User: The target is a YdhG-like domain-containing protein.

Target sequence: MTYLSPVIVAIALFLCWNDGVCLWYIKPINMSQEVTDYIKKLQPWQIKVCETLRKTVKSIIPDVEERLQYGKPHYLKNGHYAAVIHAAKDKVSFMLFNATELPEIKGFFKSMSGPERKTATITEGQEVDYKQLGDLLKKASKSL

Starting binder: PTLDLPPPRFDPADDDNDEAWSRFWTAVLPYDREMMRRAKIILREYGPFSPEGRKALIYILDAQ

Here is the predicted structure of the unmutated complex.
Amino acid sequence: MTYLSPVIVAIALFLCWNDGVCLWYIKPINMSQEVTDYIKKLQPWQIKVCETLRKTVKSIIPDVEERLQYGKPHYLKNGHYAAVIHAAKDKVSFMLFNATELPEIKGFFKSMSGPERKTATITEGQEVDYKQLGDLLKKASKSL
Amino acid sequence: PTLDLPPPRFDPADDDNDEAWSRFWTAVLPYDREMMRRAKIILREYGPFSPEGRKALIYILDAQ
């Protein structure tokens, strides 16, 4: 959260108290139950991959906001999209935003529809270098 | 302005298509920006205690 005026914060707390919009502060909880529920419905190999990606994102961006949005787990740093997990039928895609300066990795991590977004595609049985993905996320999210 | 701008839709038939998913975000990013712009205008014009201003404030807080 970049800036909200003290007046807006006070009004948000008042609305939270009277309308039940927010229990004790205006920022969403870091780990979303909706994302947990999304992951539970996946195939066992996808559960393992998605939980590891989830941990990787939290490790790289400790204050990350996690939301289920457009039916997929989204990760935001300071209100800007940083990453999205997309569990498809036979793969898991991990898309990074602000990725223009990141190198492509042949057969694994490449631009899709422009240089600003790059996607790692993971299939069943694939060994995944999660440290490498974390380093890529760190570079892309640094300026967010 | 209103907050009734329909969001971009992702075609379920494209669920396995990473290119379509990335292209969908080309539409999502300006939509999110425009909604935030509208919410801030509405909040400023109606105040946080009107029905329209309250909806706008909630949108701003949820999007942050």

All structures and binding effects here are computed predictions, not laboratory measurements.

The first step is Trp25Tyr in the binder. What happens?

Model: Trp25, in helix 1, lies against the target's Tyr70, His74, Tyr81, Val84, Met95, Phe97 and Arg117. The calculation strongly favors the swap, making this the current lead. Tyrosine keeps most of that packing and hydrogen-bonds to His74, so its hydroxyl probably suits this partly polar patch.

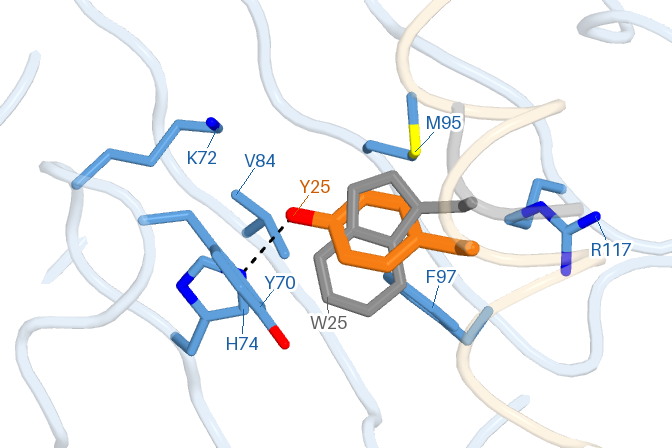
Trp25Tyr, old side chain gray and new orange, with target residues including His74, Met95 and Phe97 in blue. Throughout, dashed lines are the polar contacts of just the one model drawn; the text counts only contacts that most of the models share.

User: What about Tyr25Gly + Phe49Tyr + Leu57Arg?

Model: Binder Tyr25 fills that patch, while loop residue Phe49 and helix 2's Leu57 touch target Phe14 and Ile11, respectively. The set is strongly disfavored. No reliable binding arrangement emerges; glycine may empty the patch and loosen the helix, but its effect isn't isolated.

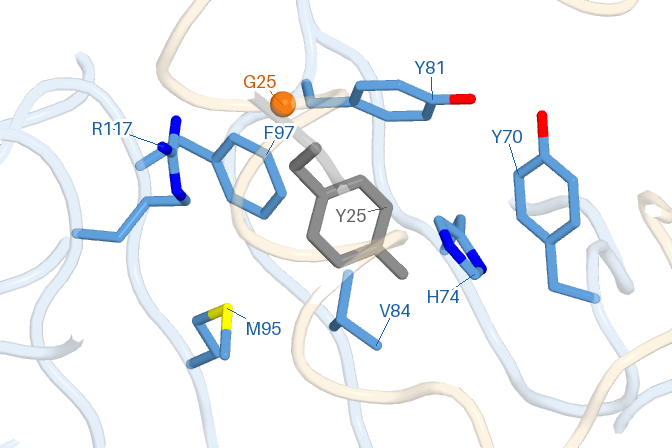
Tyr25Gly overlaid on the earlier pose, near target His74, Met95 and Phe97.

User: And Glu19His + Trp21Phe + Ala63Ser?

Model: In helix 1, Glu19 contacts target Met112 and Ser113, and Trp21 contacts Tyr70, Lys72 and His86. Helix 2's Ala63 grazes target Arg67. This combination is disfavored. Histidine keeps glutamate's contacts, phenylalanine meets target Lys72, Val84 and Met95, and serine has no lasting partner. Binder Tyr25 loses some packing, which may contribute.

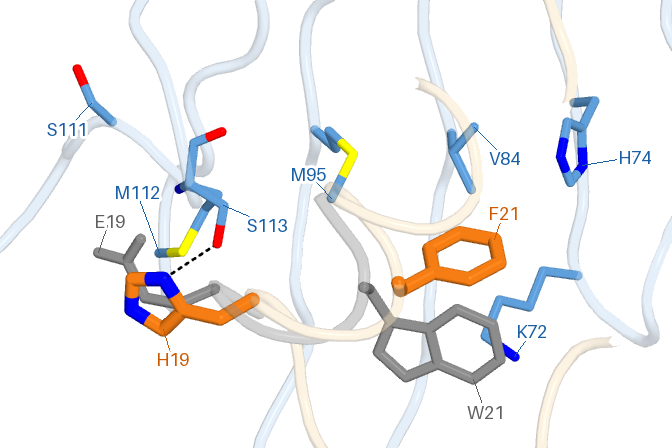
Trp21Phe and Glu19His beside target Lys72, Met95, Met112 and Ser113.

User: How does Trp21Phe + Phe49Arg fare?

Model: Trp21 rests on target Tyr70, Lys72 and His86, and Phe49 on target Phe14. The pair is favored and becomes the current lead. In a shifted pose, Phe21 trades Tyr70 for target Val84, Ser93 and Met95, while Arg49's backbone bonds to target Asp19. The smaller ring may fit the strands better, though it also appears in the previous, disfavored set.

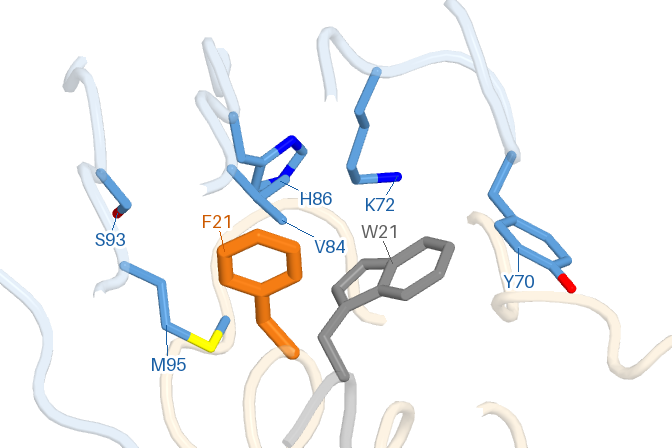
Trp21Phe among target Lys72, Val84, His86 and Met95.

User: What follows from Asp15Glu + Asp32Asn + Asp62Leu?

Model: Loop residue Asp15 bonds through its backbone to target His86, helix 1's Asp32 bonds to target Tyr81, and Asp62's backbone, in helix 2, to target Tyr25 and Arg67. The calculation disfavors the trio. The pose shifts and Glu15 gains a salt bridge to target Lys72, but the hydrogen bonds at 32 and 62 disappear, perhaps outweighing it.

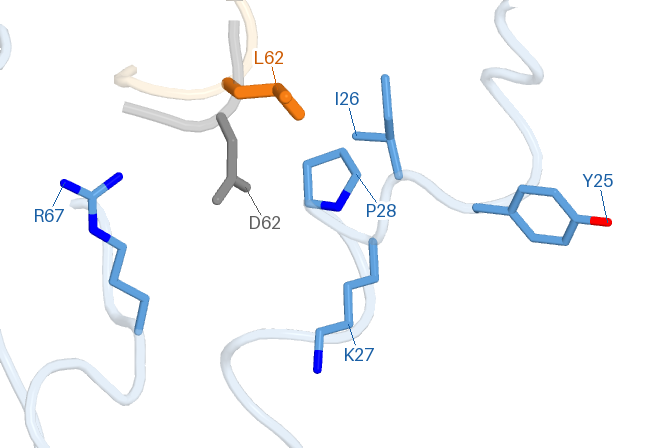
Asp62Leu near target Tyr25, Lys27 and Arg67.

User: And Asp15Trp alone?

Model: Besides bonding to target His86, Asp15 touches Ala88. Tryptophan is disfavored. It lies against target Tyr70 and Gly71, with its backbone bonded to Lys72, suggesting that the loop is drawn away from His86.

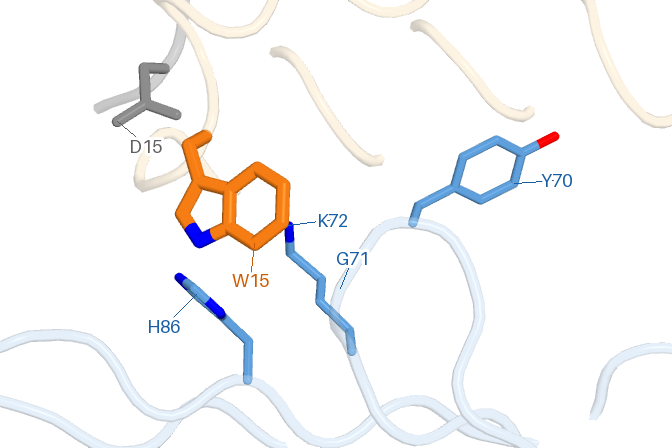
Asp15Trp near target Tyr70, Gly71 and Lys72, with the old binder overlaid on the new pose.

User: What does Asp18Ala + Ile58Leu do?

Model: Helix 1's Asp18 forms a salt bridge with target Lys91, hydrogen-bonds to Ser93 and Thr121, and touches Met112. Helix 2's Ile58 leans on target Tyr25. The pair is disfavored. Alanine retains only Met112, and leucine has no stable contact. Losing the polar network plausibly matters, though either swap could contribute.

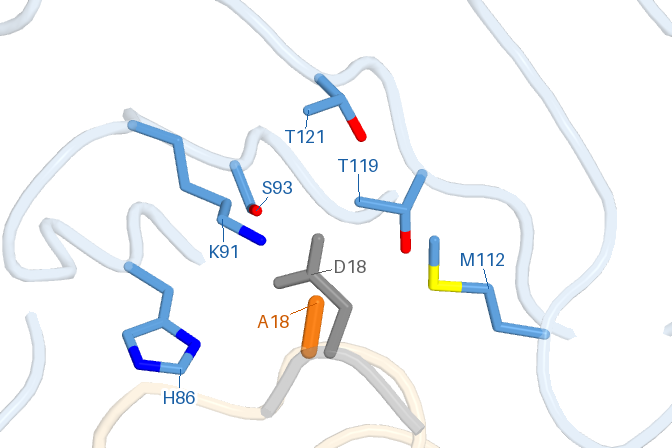
Asp18Ala facing target Lys91, Ser93 and Thr121.

User: How about Pro7Tyr + Ser50Lys?

Model: Both sit in loops: Pro7 brushes target Tyr70, and Ser50 has no consistent partner. The calculation strongly disfavors this step and finds no dependable pose. Those sparse contacts don't explain the result.

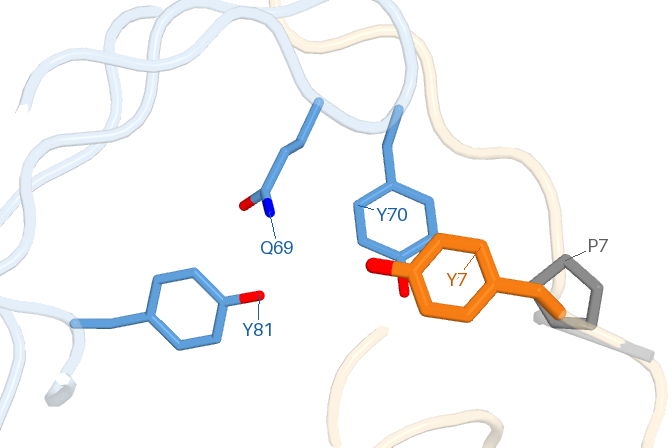
Pro7Tyr overlaid on the earlier pose, near target Gln69, Tyr70 and Tyr81.

User: And Asp15Glu + Phe21Leu + Leu29Met?

Model: Asp15 contacts target His86 and Ala88, Phe21 covers the strands around target Val84, and helix 1's Leu29 touches target Tyr81. Together the swaps are strongly disfavored. Met29 adds target Phe97, but Glu15 loses the backbone bond and Leu21 misses Val84 and Ser93. Loosening both sites may be the cost.

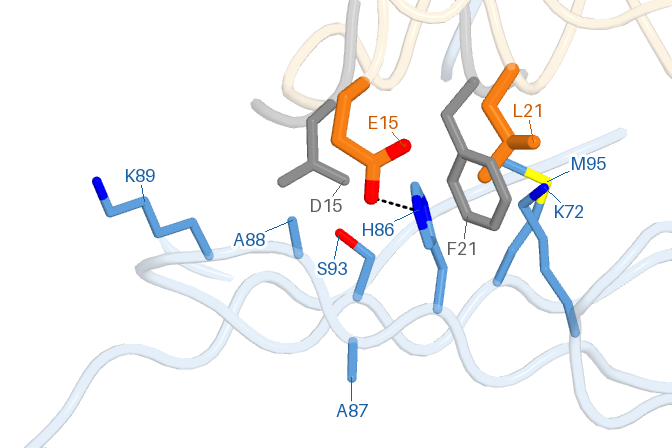
Phe21Leu and Asp15Glu near target Lys72, His86, Ala88 and Met95.

User: What about Asp15Met?

Model: Asp15 again starts against target His86 and Ala88. Methionine is strongly disfavored. Its backbone bonds to target Lys72 instead, the pose shifts, and binder Asp16 loses its bond to target Lys91. As with tryptophan, a displaced loop is a likely cause.

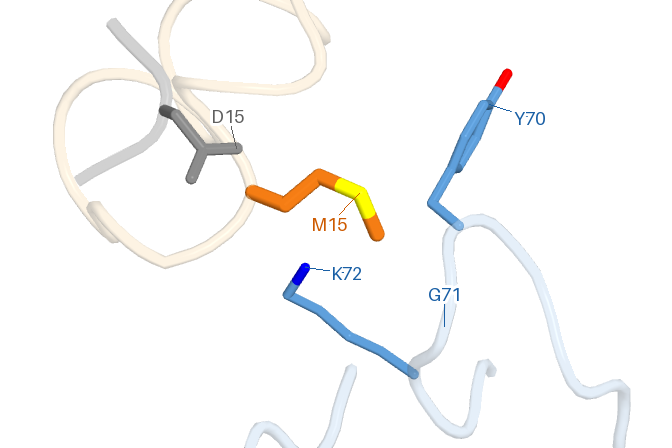
Asp15Met near target Tyr70, Gly71 and Lys72, with the old binder overlaid on the new pose.

User: How does Pro48His + Arg49Gln + Ser50Glu compare?

Model: In this loop, Arg49 bonds to target Asp19, Pro48 skims it, and Ser50 has no regular contact. The calculation strongly disfavors the set. The binder sits differently, with none of the new residues holding the target. A more negative loop may be unwelcome beside Asp19.

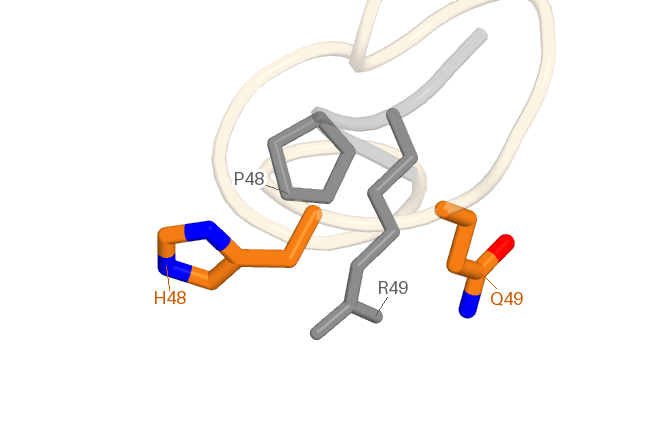
Arg49Gln and Pro48His, with the old binder overlaid on the new pose.

User: And Ser22Asp + Thr26Asp + Arg49Asn?

Model: Ser22 and Thr26, a turn apart on helix 1, hydrogen-bond to target Arg117, while Arg49 contacts target Asp19. This step is favored, and all three swaps enter the current lead. Both aspartates form salt bridges with Arg117. Asp22 also bonds to target Ser113 and touches Met95 and Met112, while Asn49 meets target Asn18. Charge pairing probably helps, although no swap is tested alone.

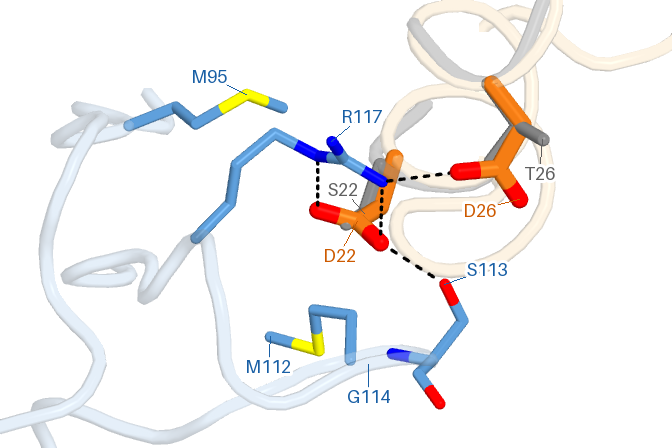
Ser22Asp and Thr26Asp beside target Met112, Ser113 and Arg117.

User: What does Asp15Lys do?

Model: Asp15 now makes only its backbone bond to target His86. The calculation is about indifferent, so the current lead stays. Lysine keeps that bond and touches target Ala88, suggesting that backbone placement matters more than charge here.

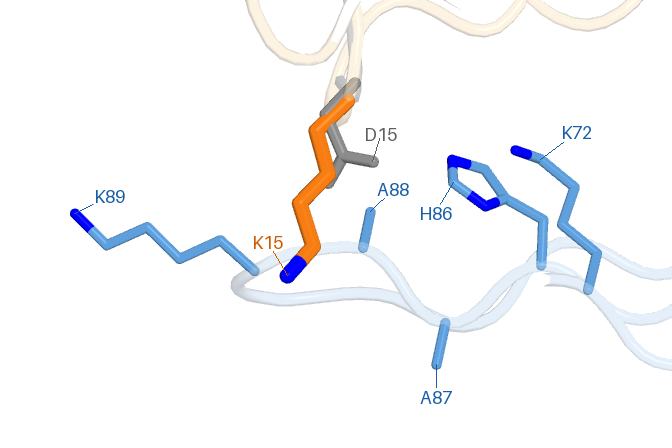
Asp15Lys near target His86, Ala88 and Lys89.

User: And Asp15Asn?

Model: The same bond to target His86 is at stake. This swap is neither favored nor disfavored, and Asp15 stays. Asparagine preserves the bond, again implying that the negative charge is dispensable.

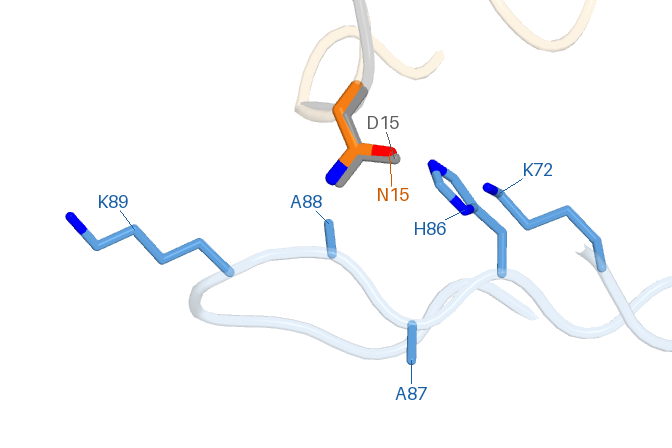
Asp15Asn near target Lys72, His86 and Ala88.

User: How about Leu29Ile?

Model: Leu29 rests against target Tyr81. The calculation has no real preference, so leucine is kept. Isoleucine only grazes target Tyr81, Phe97 and Arg117, and contacts elsewhere with target Trp17 and Asp19 lapse. These may contribute little.

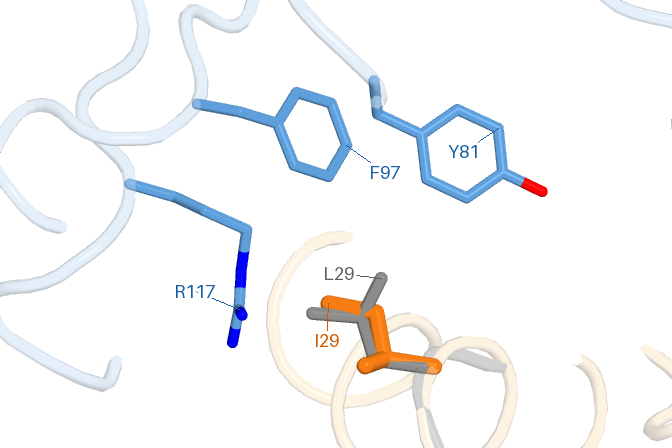
Leu29Ile beside target Tyr81, Phe97 and Arg117.

User: What happens with Asp22Leu?

Model: Asp22 pairs with target Arg117, bonds to Ser113 and touches Met95 and Met112. Leucine is disfavored. It nestles against target Met95, Phe97 and Arg117 but gives up the salt bridge and Ser113 bonds, which hydrophobic packing apparently cannot replace.

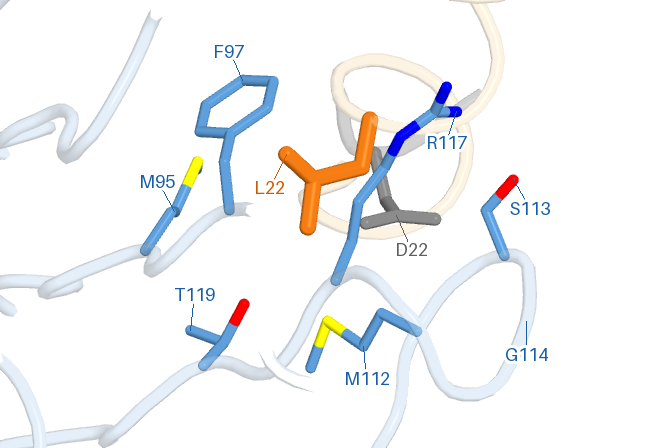
Asp22Leu among target Met95, Phe97, Ser113 and Arg117.

User: And Pro7Met + Pro8Tyr + Phe21Asp?

Model: Both loop prolines lightly touch target Tyr70, while Phe21 sits on target Lys72, Val84, His86 and Met95. The set is strongly disfavored, with no trustworthy pose. Burying a charge against Val84 and Met95 is probably costly, though losing the rigid prolines may also matter.

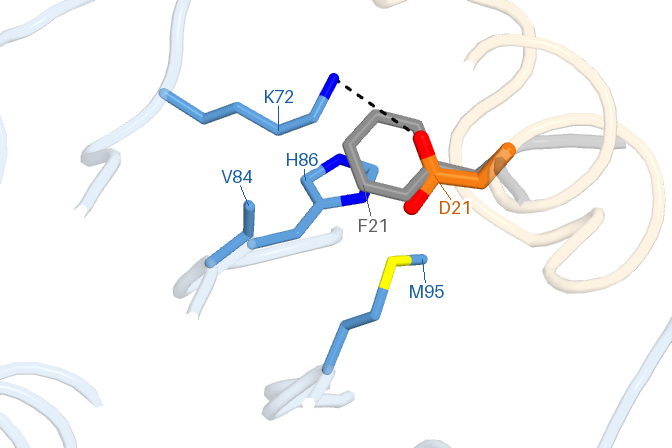
Phe21Asp with target Lys72, Val84, His86 and Met95.

User: Which design comes out best overall?

Model: The current lead, carrying Trp21Phe + Ser22Asp + Trp25Tyr + Thr26Asp + Phe49Asn. The calculation strongly favors it over the start and predicts its interface with confidence.

Its sequence: PTLDLPPPRFDPADDDNDEAFDRFYDAVLPYDREMMRRAKIILREYGPNSPEGRKALIYILDAQ

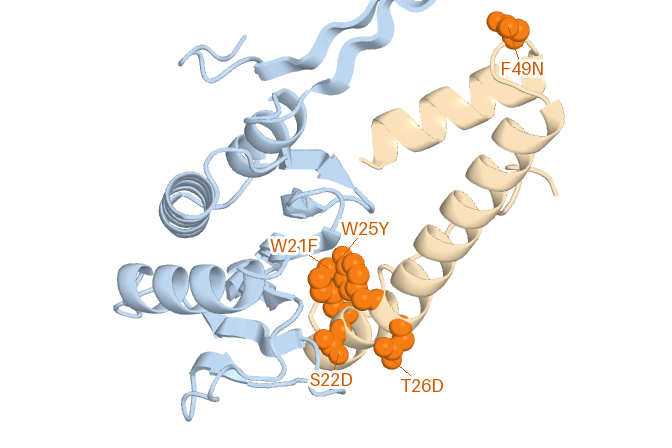
The final complex, target pale blue and binder pale orange, with side chains that differ from the start as orange spheres.

User: What does this target want from a binder?

Model: The predictions favor helix 1 laying aromatic rings on the target's strands. Tyrosine at binder position 25 has the clearest support, bonding to target His74 and packing against Met95 and Phe97. Phenylalanine at 21 covers target Val84 and His86, though its evidence comes from combined swaps. Around these rings, the favored design places aspartates at 22 and 26 for target Arg117 and at 18 for target Lys91.

Binder position 15 accepts aspartate, asparagine or lysine, each keeping the backbone bond to target His86. Helix 2 adds backbone bonds from positions 61 and 62 to target Tyr25 and Lys27.

The predictions disfavor tryptophan or methionine at 15 and leucine at 22. They also disfavor combinations that remove the ring at 21 or 25, drop Asp18, replace Asp32 and Asp62, or alter the loops around Pro7 and Ser50, even though those last two residues make little contact.